A nanobody against a DUF2285 domain-containing protein

The starting design was a 121-residue nanobody that sat with its three CDR loops against a largely helical patch of a DUF2285 domain-containing protein from Alphaproteobacteria. No experiment stands behind the structures or binding outcomes here; all are predictions.

Target sequence: MDPENSHPIADVAPSDEHVTDYDRVHFKVYLRMLDAAKEGAAWEEVSSILLGIDPLREPVRAKRAYETHLARARWLAKDGYKDLLAGPA

Starting nanobody: QVQLVESGGGVVQPGRSLRLSCAASGFNFYSSKMGWYRQAPGKQRELVASIRGFSGSTNYADSVKGRFTISRDNSKNTMYLQMNSLKPEDTAVYYCAKIPFLSGSGSPTYWGQGTQVTVSS

This is the structural model for those sequences.
Amino acid sequence: MDPENSHPIADVAPSDEHVTDYDRVHFKVYLRMLDAAKEGAAWEEVSSILLGIDPLREPVRAKRAYETHLARARWLAKDGYKDLLAGPA
Amino acid sequence: QVQLVESGGGVVQPGRSLRLSCAASGFNFYSSKMGWYRQAPGKQRELVASIRGFSGSTNYADSVKGRFTISRDNSKNTMYLQMNSLKPEDTAVYYCAKIPFLSGSGSPTYWGQGTQVTVSS
């Protein structure tokens, strides 16, 4: 069983004040999004490769998923990682 | 299945030009990071130039900056390397590669067969 199949990539990332199960399942995606931002990858490339949403077919959906997940990744790196040390919710 | 086929290598005199082509199939070319590597005898394979999907942003090894130009034509699923002002030290087998999206993901796993470039007087 692939644990990521229980939480497919959402169109909008969580905005909860604590780390969610979705966040834990997709922790690798968040790390890769932060690295992609450092490497200057375009949002279209990130959405296509990391989020699985085709920006040519669904540009509004792809851009929203990109923006919310990147914001979530940055929150996790700055503040939310403390919940990861405390364990799953 | 991923296939990468290089062409355009040859024997040329110093100062001349060559253009390499890489025909790609079996994956979404327009979204993929691609690159050219080269390997001289007895040396490790080294990145020469890379180009990102969508943005098309490029990166070059210092030894080729200003002389080589990487480009892509997504309508033809083809990547190019224009090599101007060739020097004997450019002599190598040149490989087309599908580069991992992020640099921390390791070396490419998909390579072409290689094309020989020999620069000699």

Numbering runs sequentially along each chain, without an antibody scheme. In CDR2, Arg52 formed salt bridges with target Glu39 and Glu45, while Phe54 lay across Glu44, Glu45, Ser48, Pro55 and Leu56. In CDR3, Phe101 occupied a mostly hydrophobic surface, Leu102 rested against target Arg32, Asp35 and Ala36, and Ser103 hydrogen-bonded to Glu39. Tyr30 of CDR1 leaned on target Leu56.

Given Y30H/R52Y, the first mutant was expected to fall short of the starting design in binding. It could not be placed reliably on the target. Tyrosine cannot replace the charge that Arg52 offered the target glutamates, a plausible cause, although the paired swaps left the blame unassigned. The start remained the incumbent.

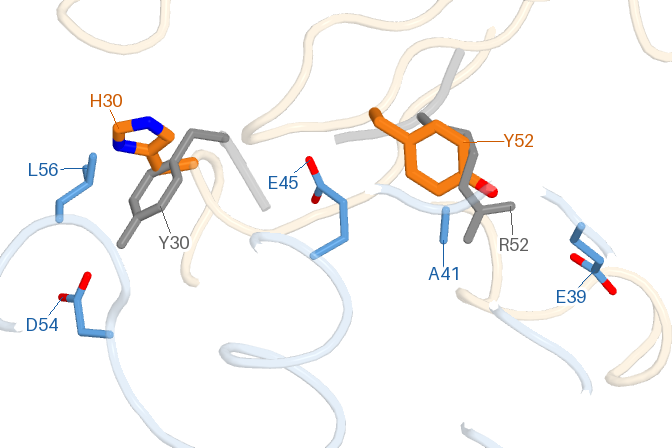
R52Y and Y30H near target Glu39, Glu45 and Leu56, with old side chains gray, new ones orange and target residues blue. The close-ups each come from a single predicted structure, whose polar contacts are dashed; the text goes by what most predictions agree on, which may be fewer bonds.

For F101D, the takeaway was that predicted binding deteriorated sharply. No dependable pose emerged. Phe101 had covered target Ala36, Ala41, Glu45, Val46, Ile49 and Leu50, and aspartate presumably failed by bringing a small, charged group to a greasy surface bordered by an acid.

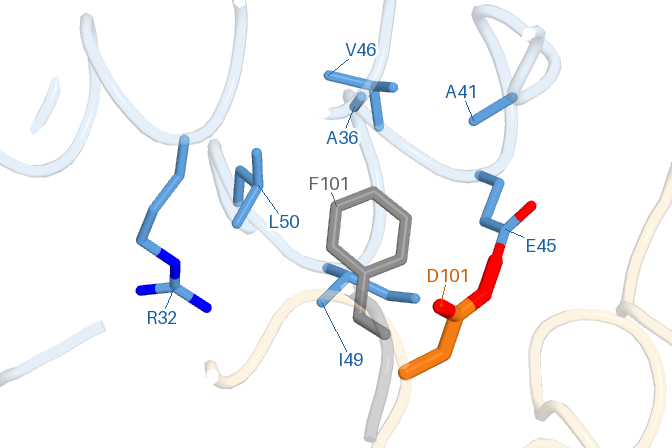
F101D among target Ala36, Glu45, Val46, Ile49 and Leu50.

Next came S103A, and the predicted call was little change in binding. Alanine gave up the side-chain hydrogen bond to target Glu39 but kept the backbone one, suggesting that the hydroxyl contributed little. The incumbent kept its serine.

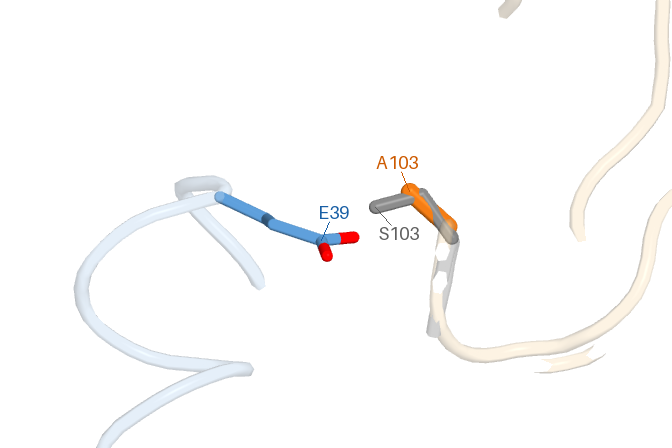
S103A beside target Glu39.

Set against the incumbent, R52Y/F54Y ranked far lower for computed binding. The model found no convincing placement. One swap removed the charge facing target Glu39 and Glu45, and the other added a hydroxyl to the ring beside Pro55 and Leu56; either or both could have mattered.

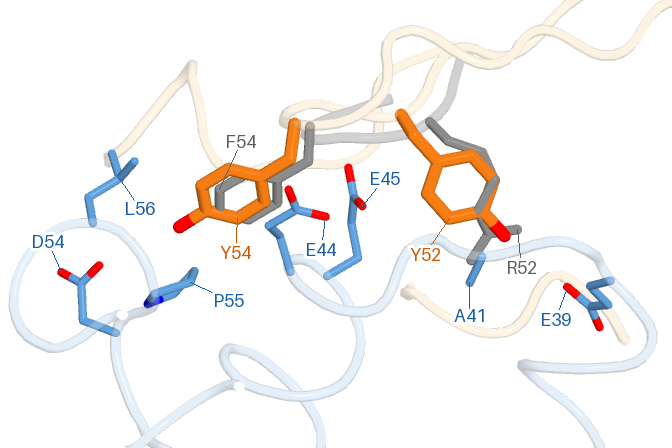
R52Y and F54Y with target Glu39, Glu44, Glu45, Pro55 and Leu56.

R52H/L102Y seemed to hurt modelled binding badly. Its pose was unresolved. Histidine is shorter than arginine and mostly neutral, so it probably could not sustain the salt bridges, while tyrosine added bulk near target Arg32 and Asp35. The effects could not be separated.

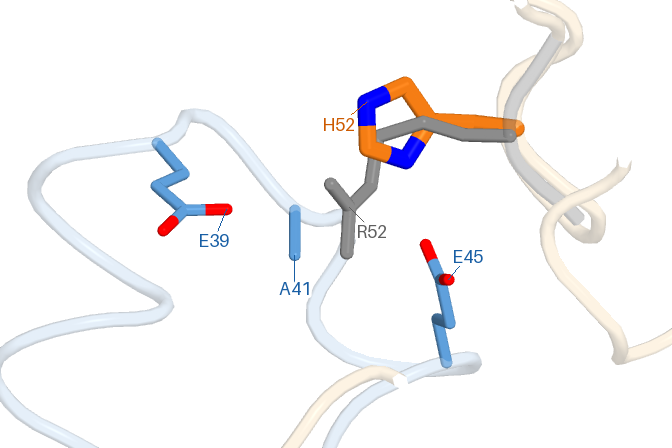
R52H laid onto the earlier design's pose, with target Glu39, Ala41 and Glu45.

With S31I/L102D, the mutant was expected to surpass the incumbent in binding. Ile31 in CDR1 only grazed target Glu45, Ser48 and Ile49, as serine had. Asp102 traded leucine's packing for a salt bridge to target Arg32. Elsewhere, binder Ser57 gained a hydrogen bond to the Glu39 backbone and contact with Gly40, while Phe101 lost touch with target Ala41 and Ser103 lost its backbone bond to Glu39. The new charge pair was an appealing explanation, but neither swap was tested alone. Both were carried forward.

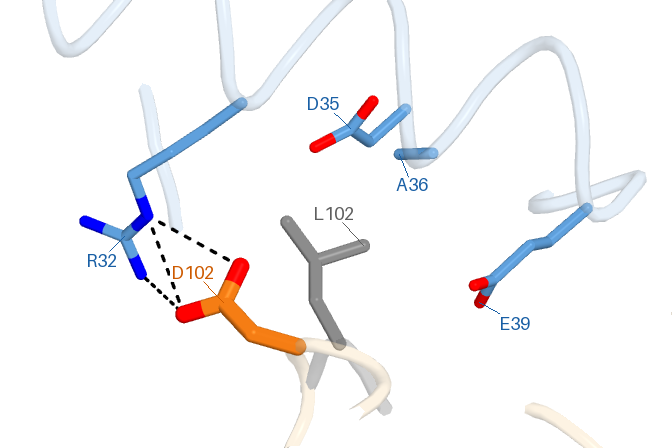
L102D with target Arg32, Asp35, Ala36 and Glu39.

The verdict on R52E was a steep fall in predicted binding. No reliable complex was obtained. Reversing the charge would set a carboxylate between target Glu39 and Glu45, likely turning attraction into repulsion. As a lone swap, it tied the damage directly to position 52.

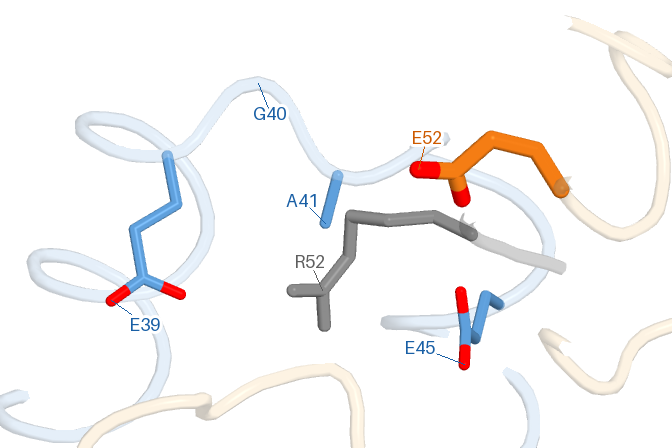
R52E with target Glu39, Gly40, Ala41 and Glu45.

For S103D, the predicted call was greatly reduced binding. Ser103 only brushed target Glu39 in the incumbent, yet the mutant had no trustworthy pose. An acid so near that glutamate was probably repelled.

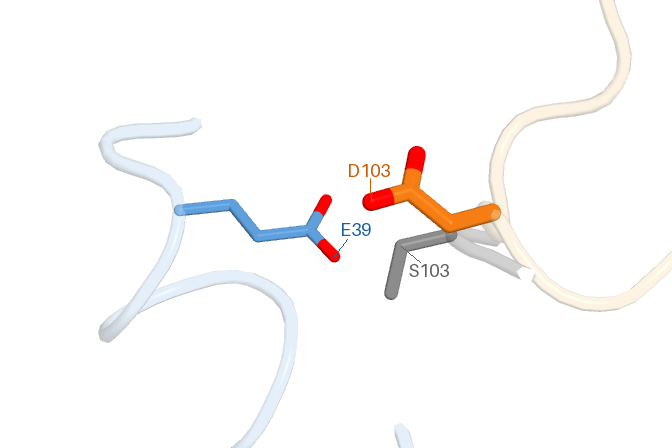
S103D next to target Glu39.

Compared with the incumbent, F54W ranked lower for modelled binding. Tryptophan still covered target Glu44, Glu45, Pro55 and Leu56, but binder Arg52 lost its packing against Glu45, and Ser57 lost its hold on Glu39 and Gly40. The larger ring appeared to fit at the expense of the rest of CDR2.

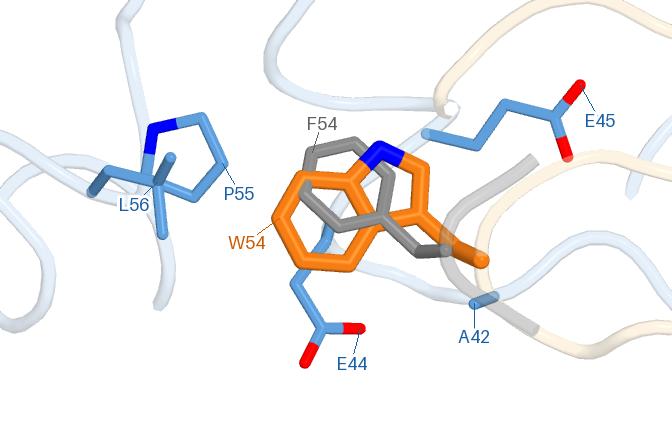
F54W against target Glu44, Glu45, Pro55 and Leu56.

F54I/D102T looked very damaging to predicted binding. Its placement was uncertain. A branched side chain replaced the flat ring at 54, and neutral threonine could not keep the salt bridge to target Arg32. Both were plausible losses, in unknown proportion.

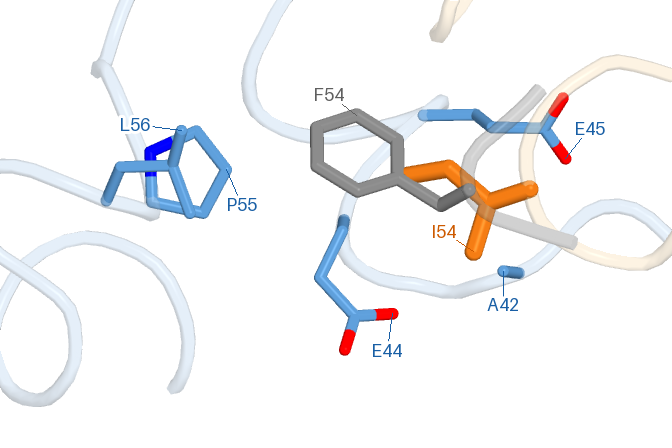
F54I with target Glu44, Glu45, Pro55 and Leu56.

Given S103H, the mutant was expected to bind far less well than the incumbent. It yielded no credible pose. With alanine tolerated earlier, and both aspartate and histidine costly, the spot beside target Glu39 seemed to suit only a small, neutral residue.

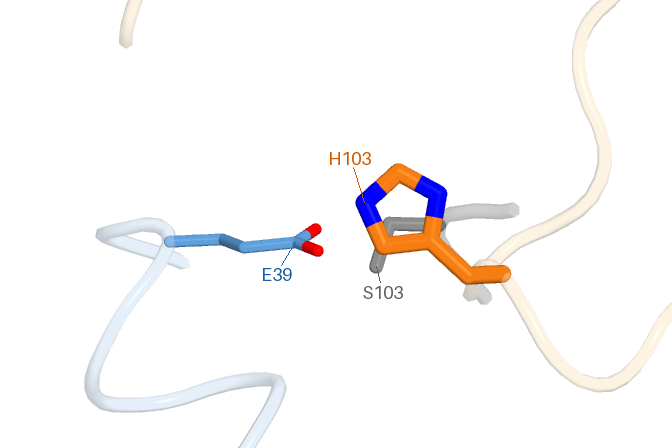
S103H near target Glu39.

The upshot of Y30H alone was that predicted binding improved. Histidine rested on target Leu56 just as tyrosine had, so the contacts did not explain the gain. The result did point toward R52Y as the liability in the first mutant, albeit on a different background. His30 joined the incumbent.

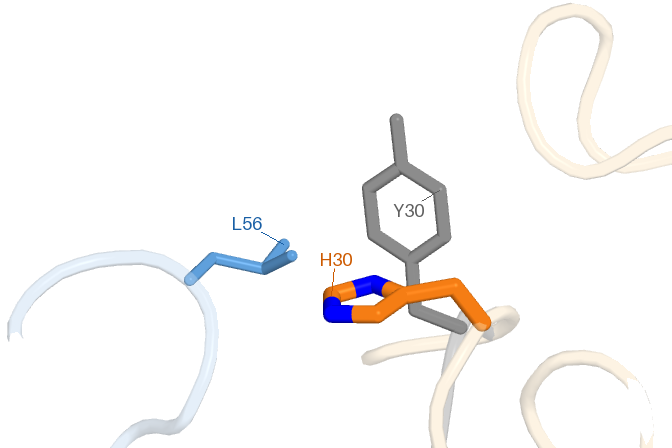
Y30H beside target Leu56.

On S57K, the computed call was much weaker binding. Ser57 in CDR2 had nestled against target Gly40 and hydrogen-bonded to the backbone of Glu39 and Gly40. Lysine merely lay against Glu39, without a salt bridge. Binder Phe54 exchanged target Pro55 for Ala42 and Ser55 picked up the Gly40 backbone, while Arg52 lost its packing, and Gly53 its backbone hydrogen bond, to target Glu45. The long side chain probably unseated a loop that relied on close backbone contact.

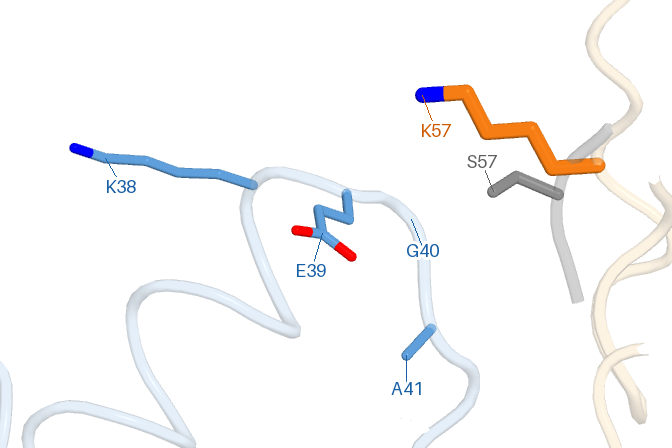
S57K with target Lys38, Glu39, Gly40 and Ala41.

Benchmarked against the incumbent, I31N ranked higher for predicted binding. Where isoleucine had only skimmed the surface, asparagine hydrogen-bonded to target Ser48 and packed against Ile49. Its amide apparently supplied a polar partner that a hydrocarbon could not. Asn31 was kept.

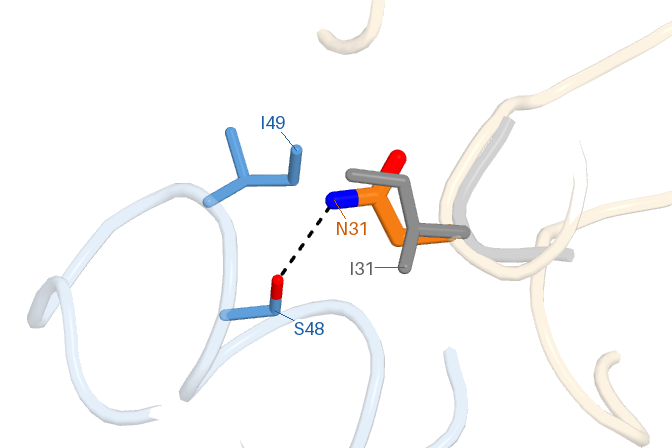
I31N with target Ser48 and Ile49.

F54K seemed to harm computed binding severely. No firm pose was found. Lysine might have been thought to suit target Glu44 and Glu45, but Phe54 had packed against those residues along with Pro55 and Leu56, so a flat nonpolar face likely mattered more here than opposite charge.

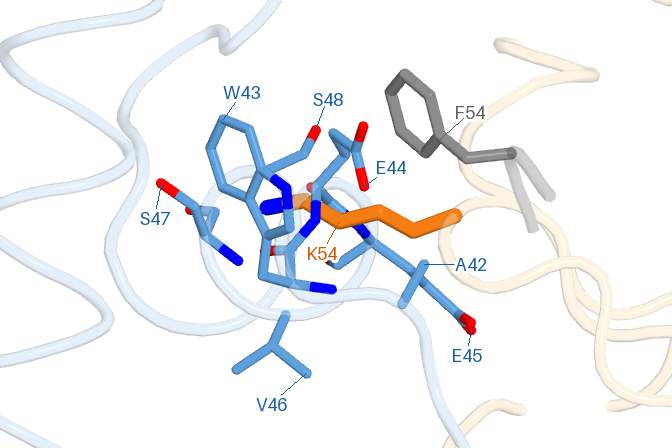
F54K laid onto the earlier design's pose, near target Ala42, Glu44, Glu45 and Ser48.

With N31L, the mutant was expected to trail the incumbent in binding. Leucine packed against target Glu45 and Ile49 but gave up the hydrogen bond to Ser48, and binder His30 lost contact with Leu56. Hydrophobic packing apparently did not repay those losses, and asparagine stayed.

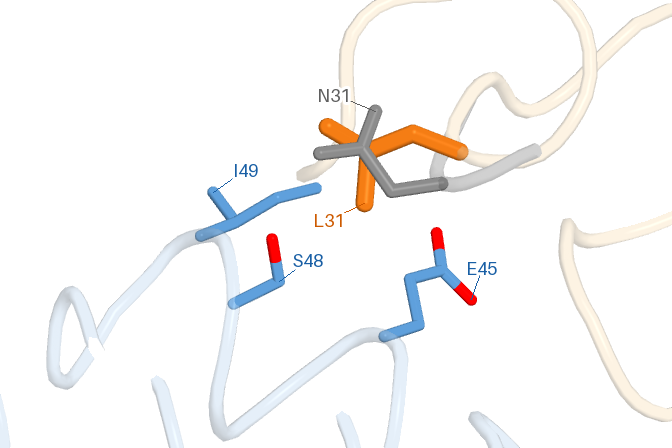
N31L with target Glu45, Ser48 and Ile49.

For G56Y, the takeaway was a large drop in predicted binding. Gly56 in CDR2 had lain just within reach of target Gly40 and Ala42, and tyrosine found no lasting partner. Binder Lys33 lost a salt bridge to Glu39, while Arg52's packing and Gly53's backbone hydrogen bond to target Glu45 disappeared. Glycine may have allowed a loop shape that tyrosine could not adopt.

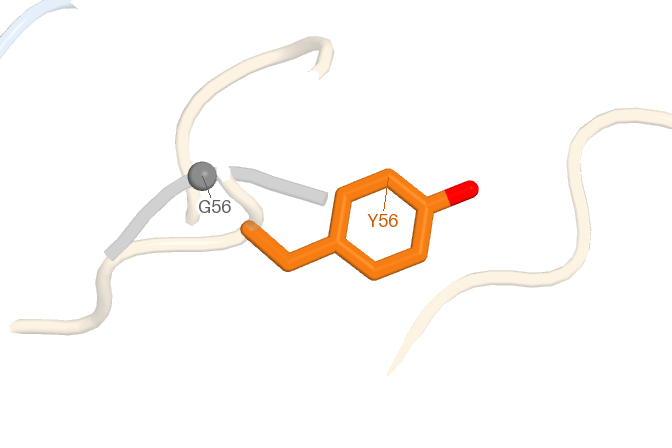
G56Y, with the old binder laid onto the new pose and no target residue close enough to draw.

The best design overall carried Y30H/S31N/L102D relative to the start. It ranked far above the start for predicted binding, and its interface was modelled with confidence.

Final nanobody: QVQLVESGGGVVQPGRSLRLSCAASGFNFHNSKMGWYRQAPGKQRELVASIRGFSGSTNYADSVKGRFTISRDNSKNTMYLQMNSLKPEDTAVYYCAKIPFDSGSGSPTYWGQGTQVTVSS

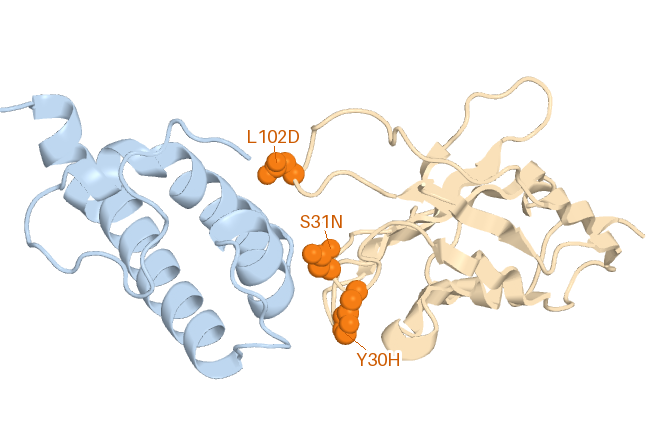
The whole final complex, target pale blue and binder pale orange, with side chains that differ from the start as orange spheres.

The predictions favored a binder that answered this target's charges in specific places: Arg52 between target Glu39 and Glu45, Lys33 beside Glu39, and Asp102 facing Arg32, although Lys33 was never varied and Asp102 never isolated. They favored phenylalanine at binder position 101, over target Ala36, Val46, Ile49 and Leu50, and at 54, against Pro55 and Leu56. In CDR1, they preferred histidine at 30 and an asparagine at 31 able to hydrogen-bond to target Ser48. Small residues at binder positions 56, 57 and 103 appeared to let the loops sit close around target Glu39 and Gly40. The things to avoid, by these predictions, were bulk at those small positions, acids at 52, 101 or 103, and a larger ring or a lysine at 54.